An antibody Fv against a helix-hairpin-helix protein

The target was a helix-hairpin-helix DNA-binding motif class 1 domain-containing protein from unclassified candidate division NC10.

Target sequence: MRAEAPTPIKVDLNQAGVEELGRLPGITPSLAERIARNRPYRKLDDLVTRKVLGKKQFARIRELVLVNRGSQ

Starting Fv, numbered sequentially along each chain: VH: QVQLQQSGADLVRPGASVKLSCTASGFKITYDNMHWVKQRPEQGLEWIGRIYPFNGNTKYAPKFQDKATLTADTSSNTAYLQLSSLTSEDTAVYYCGRNFSSGSWGQGTTLTVSS VL: DIVMTQSQKLMSTSVGDRVSITCKASQIINVYVAWYQQKPGQSPKPLIYLLAKRATGVPDRFTGSGSGTDFTLTINNVQSDDLADYFCLQNDLNTNTFGAGTKLELK

All structures and effects on binding described here were computational predictions, and none was measured.

Heavy D32G with light Y32N/Y49V was predicted to be strongly unfavorable for binding. In the parent, heavy D32 lay near the like-charged target E19, light Y32 rested against target N68, and framework light Y49 grazed target E20. The mutant could not be placed reliably, so any relief of repulsion may have been outweighed by the loss of the aromatic rings.

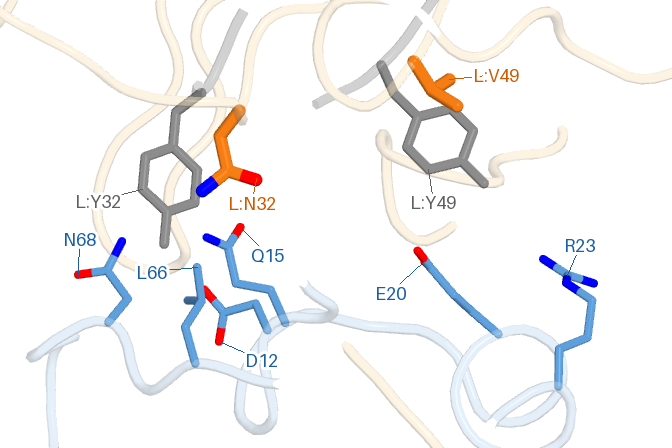
Light Y32N/Y49V laid onto the parent's pose, with old side chains gray, new ones orange, and target residues including D12, E20 and N68 blue. Throughout, dashed lines are the polar contacts of just the one model drawn; a bond that most other predictions lack is treated as absent in the text.

Introduced into the starting Fv, heavy N33Y was a predicted improvement for binding. The CDR-H1 asparagine had brushed target N14 and Q15, and the tyrosine brushed target N14 and R39. The larger ring may have filled the space better, though such faint contacts explained little. This mutant became the parent.

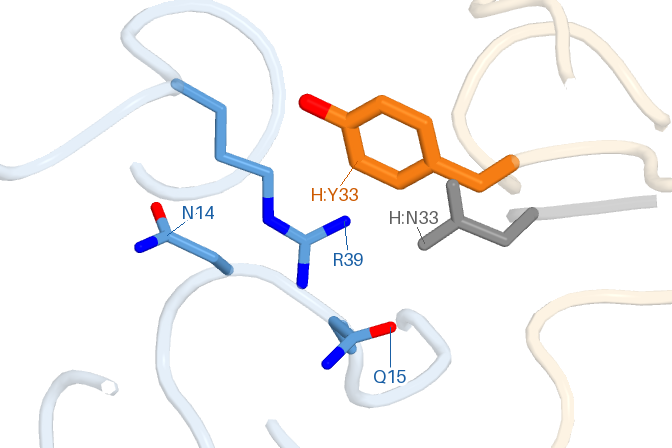
Heavy N33Y beside target N14, Q15 and R39.

Once heavy Y31R/F54W and light D92E were introduced, the Fv was expected to bind far more loosely. Heavy Y31 had nestled among target V18, E33, A36 and R37, heavy F54 had leaned on R37, and light D92 had made only glancing contacts. No dependable pose emerged. An arginine near target R37 plausibly replaced aromatic packing with repulsion, but its effect was not isolated.

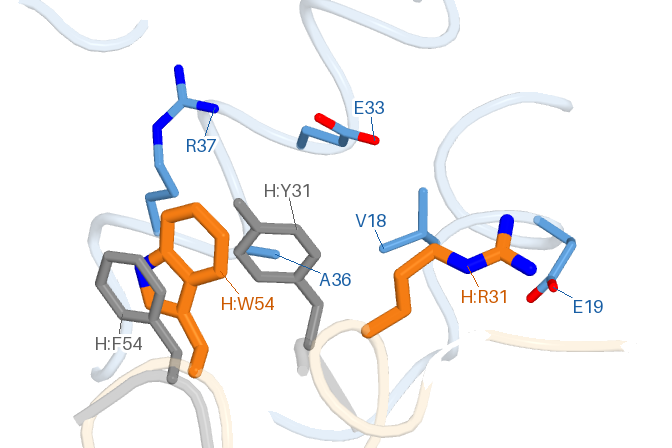
Heavy Y31R/F54W laid onto the parent's pose, with target V18, E33, A36 and R37.

For heavy Y52V with light Y32F/N94Q, predicted binding deteriorated sharply. Heavy Y52 had hydrogen-bonded to the backbone of target A36, and light Y32 to target D12, while light N94 had no lasting contact. Neither valine nor phenylalanine carries the tyrosine hydroxyl, which may explain why the mutant found no settled position.

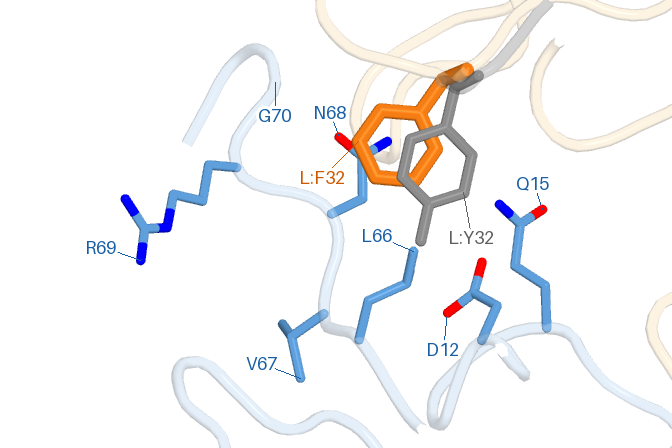
Light Y32F laid onto the parent's pose, with target D12, L66 and N68.

The modelled interaction of heavy R98N with the accompanying light Y32F mutation lost much of the parent's strength toward the target. Heavy R98 in CDR-H3 had formed a salt bridge with target E19, which a short, neutral asparagine could not reproduce. The light-chain hydroxyl near target D12 was also removed, and the pose was too uncertain to separate these losses.

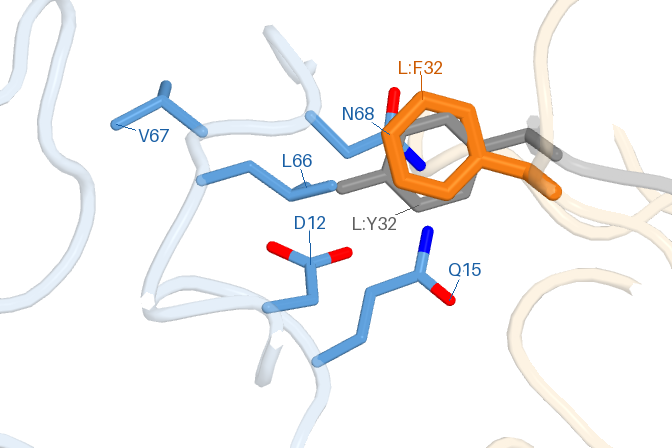
Light Y32F among target D12, Q15, L66 and N68.

With light N91A/N94Q, the computed association seemed to deteriorate. Light N91 had hydrogen-bonded to target Q15, whereas the alanine, in a different pose, made a backbone hydrogen bond with target R23. Light position 94 had no stable partner before or after, suggesting that the bond to Q15 had helped orient the Fv.

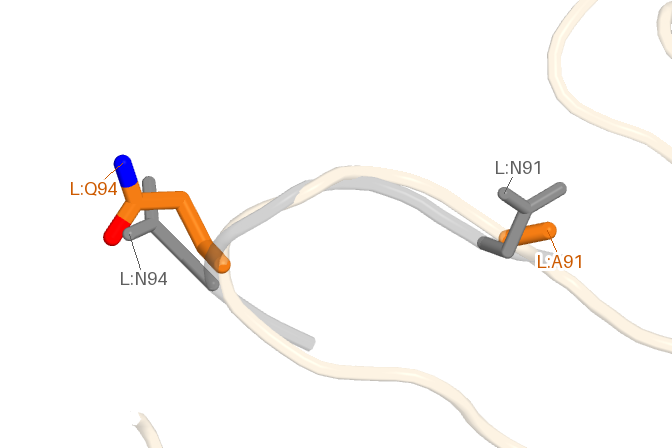
Light N91A/N94Q, with the parent laid onto the mutant's pose and no target residue near enough to draw.

Heavy Y33R with light L93I was predicted to be highly unfavorable. Heavy Y33 had skimmed target N14 and R39, and light L93 had lain against target N14 and Q15. The mutant had no well-defined pose. A positive charge near target R39 seemed a likelier cause than the conservative exchange of leucine for isoleucine.

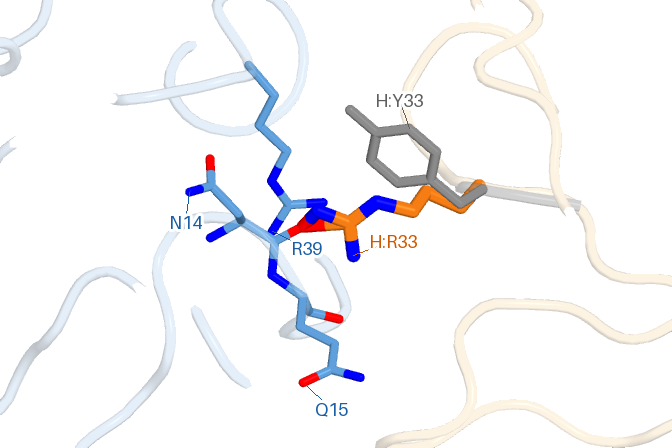
Heavy Y33R near target N14, Q15 and R39.

Introduced together, heavy Y33S and light N94T were a large setback for predicted binding. The parent's contacts did not readily explain this, since heavy Y33 only grazed target N14 and R39 and light N94 had no steady partner. The mutant could not be positioned with confidence, perhaps because serine left space that the ring had filled.

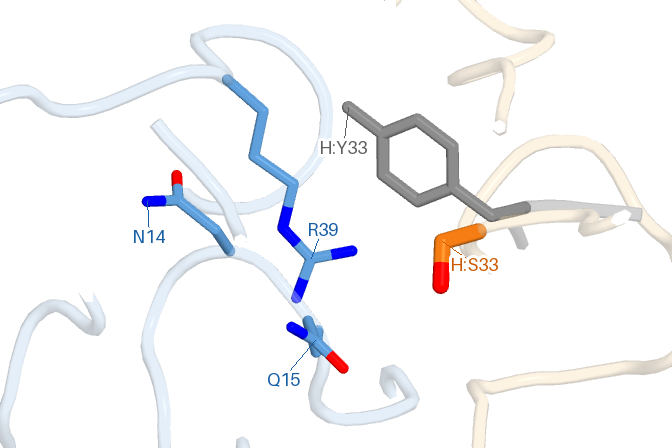
Heavy Y33S near target N14, Q15 and R39.

Once it carried light L93R alone, the Fv was predicted to bind much more loosely. The CDR-L3 leucine had rested on target N14 and Q15. In a different pose, the arginine formed a salt bridge with target E20 but also approached the like-charged target R23. The original site apparently suited a compact nonpolar side chain, and a new ion pair did not compensate for leaving it.

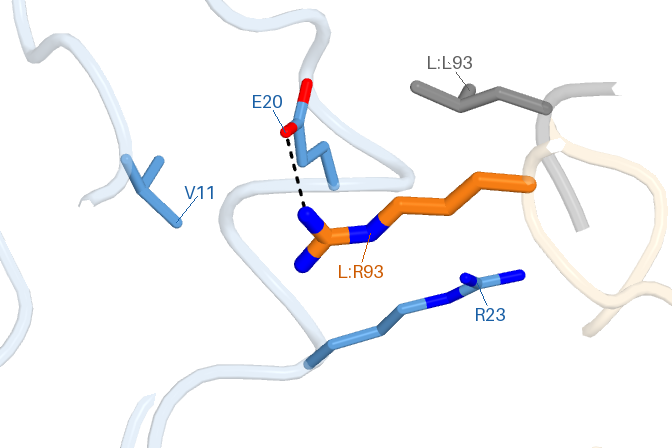
Light L93R with target V11, E20 and R23, the parent laid onto the mutant's pose.

For heavy Y31R with light K53R, computed binding deteriorated severely, and no reliable pose remained. Light K53 had lain against target I9 and paired with target E20, and arginine preserved its charge. Suspicion therefore fell mainly on heavy Y31R, which again removed the ring seated against the target's helices.

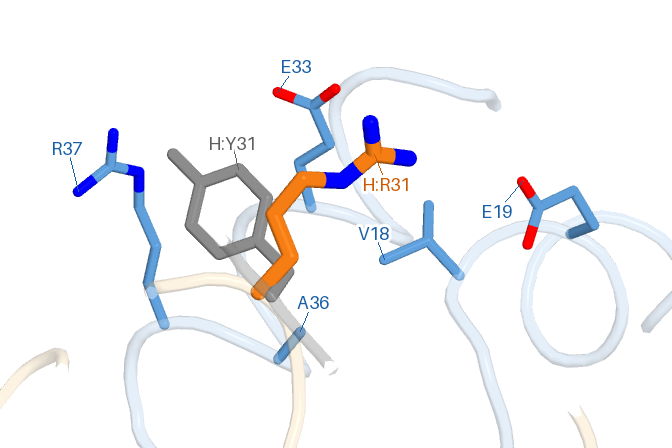
Heavy Y31R among target V18, E33, A36 and R37.

The mutant carrying heavy Y52L and light Y32F lost predicted binding strength against the parent. The leucine met target R39 but gave up the hydrogen bond to the backbone of target A36. The phenylalanine kept target L66 and N68 but lost D12. New packing, of heavy Y33 against target N14 and R39 and heavy N99 against target Q15, apparently could not replace the missing hydrogen bonds.

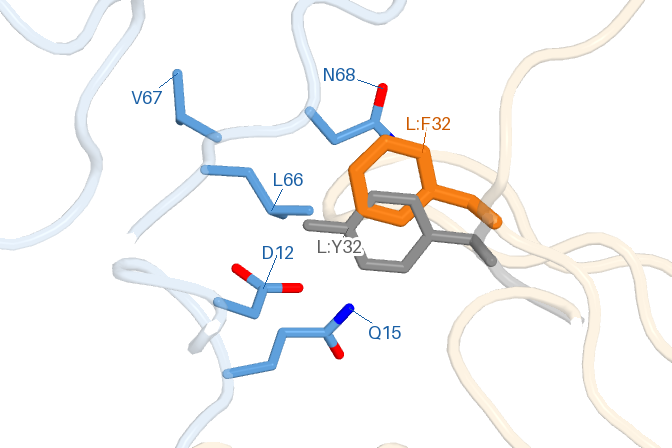
Light Y32F beside target D12, L66, V67 and N68.

With heavy T30K and light K53S, the modelled association seemed to improve. Heavy position 30, previously without a stable contact, now placed a positive charge near target R37. Light position 53 lost its salt bridge to target E20 and only brushed target I9. Neither change explained the gain, although heavy N99 now pressed against target Q15, possibly reflecting a better seating of the Fv. Both mutations were carried forward.

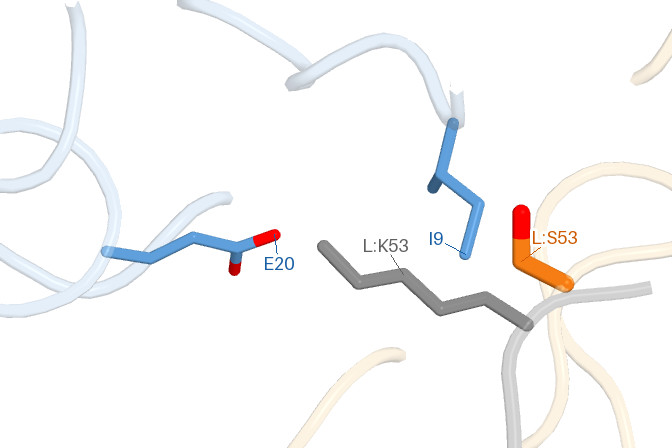
Light K53S beside target I9 and E20.

Heavy Y31E with light Y32H/L50M was computed to be very unfavorable for binding. In the parent, heavy Y31 added a hydrogen bond with target R37 to its packing, light Y32 bonded to the backbone of target V67 and N68, and light L50 lay against target L66. The mutant had no trustworthy pose, plausibly because the aromatic anchors of both chains were altered at once.

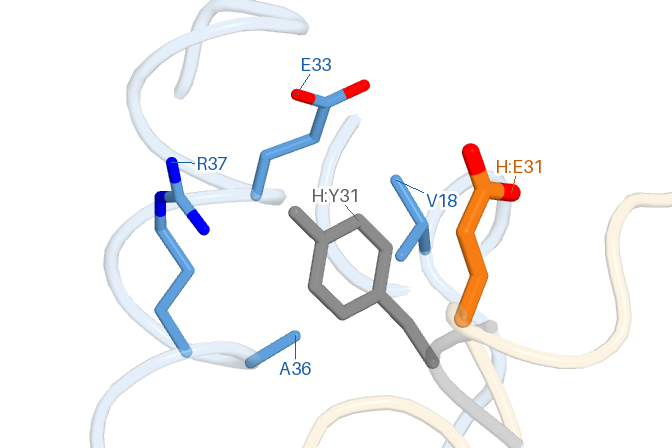
Heavy Y31E laid onto the parent's pose, with target V18, E33, A36 and R37.

Introduced into the same parent, heavy Y33R/N99K/S101L was a predicted setback. The pose shifted, and heavy position 33 left target N14 for Q15 and S71, hydrogen-bonding to the latter's backbone. Heavy K99 lost the asparagine's bond to the backbone of target Q15, and heavy L101 found no lasting contact. Heavy Y31 gained a bond to target E33 but lost its packing with A36 and its bond to R37. The new contacts seemingly did not repay those given up.

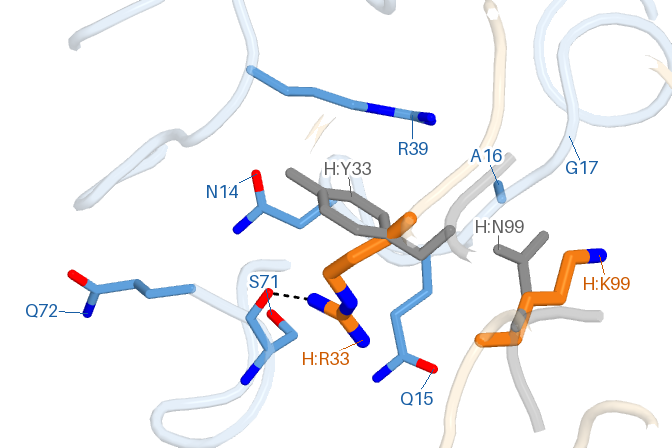
Heavy Y33R/N99K with target N14, Q15, G17, R39 and S71.

Once heavy S102A and light N30D/T95S were introduced, the Fv was expected to bind more tightly. None of these positions held a steady contact with the target before or after. Light D92 did gain a hydrogen bond to target N68, so the benefit may have come indirectly through loop conformation. This mutant became the parent.

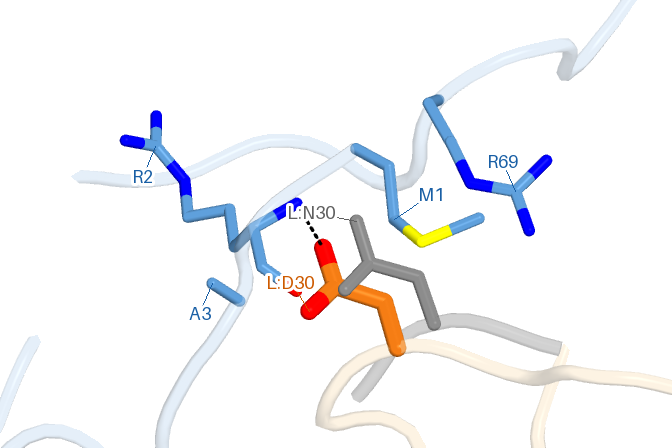
Light N30D with target M1, R2, A3 and R69.

For heavy S101V with light L93I, predicted binding improved, and both mutations were kept. The valine sat against target Q15, which serine had only grazed, while the isoleucine preserved the leucine's contacts with target N14 and Q15. Light Y32 also regained its hydrogen bond to target D12. Closer packing around Q15 was a plausible cause, although neither mutation was tested alone.

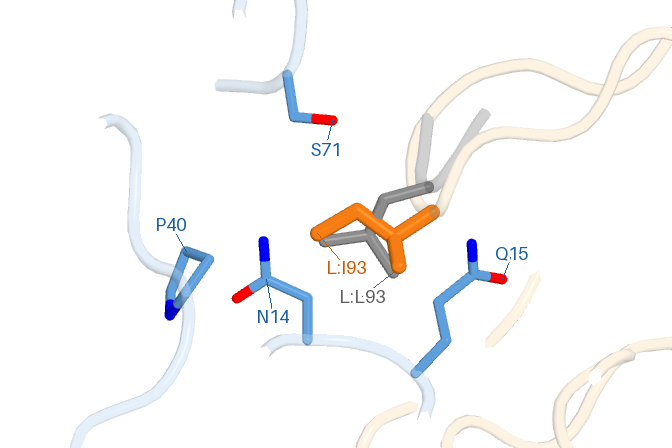
Light L93I beside target N14, Q15, P40 and S71.

This last mutant was the best design, with predicted binding far better than that of the starting Fv. It carried heavy T30K/N33Y/S101V/S102A and light N30D/K53S/L93I/T95S.

Final Fv: VH: QVQLQQSGADLVRPGASVKLSCTASGFKIKYDYMHWVKQRPEQGLEWIGRIYPFNGNTKYAPKFQDKATLTADTSSNTAYLQLSSLTSEDTAVYYCGRNFVAGSWGQGTTLTVSS VL: DIVMTQSQKLMSTSVGDRVSITCKASQIIDVYVAWYQQKPGQSPKPLIYLLASRATGVPDRFTGSGSGTDFTLTINNVQSDDLADYFCLQNDINSNTFGAGTKLELK

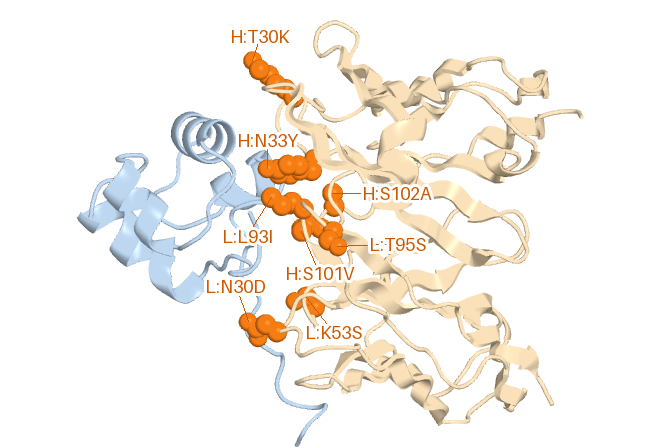
The final complex, with the target pale blue, the Fv pale orange, and side chains that differ from the start as orange spheres.

The predictions favored tyrosines able both to pack and to hydrogen-bond: heavy Y31 against target V18, E33, A36 and R37, heavy Y52 at target A36 and R39, and light Y32 between target D12 and L66 to N68. Heavy F54 and light L50 added nonpolar contact, and heavy R98 supplied a positive partner for target E19. Around target N14 and Q15, the preferred arrangement combined an aromatic ring at heavy 33, compact aliphatic side chains at heavy 101 and light 93, and hydrogen-bonding asparagines at heavy 99 and light 91. The salt bridge from light 53 to target E20 appeared dispensable.

The predictions disfavored charged residues at heavy 31, arginine at heavy 33 or light 93, and removal of the hydroxyls at heavy 52 and light 32. Only heavy N33Y and light L93R were tested singly, so the other preferences were inferred from combined mutations and modelled contacts.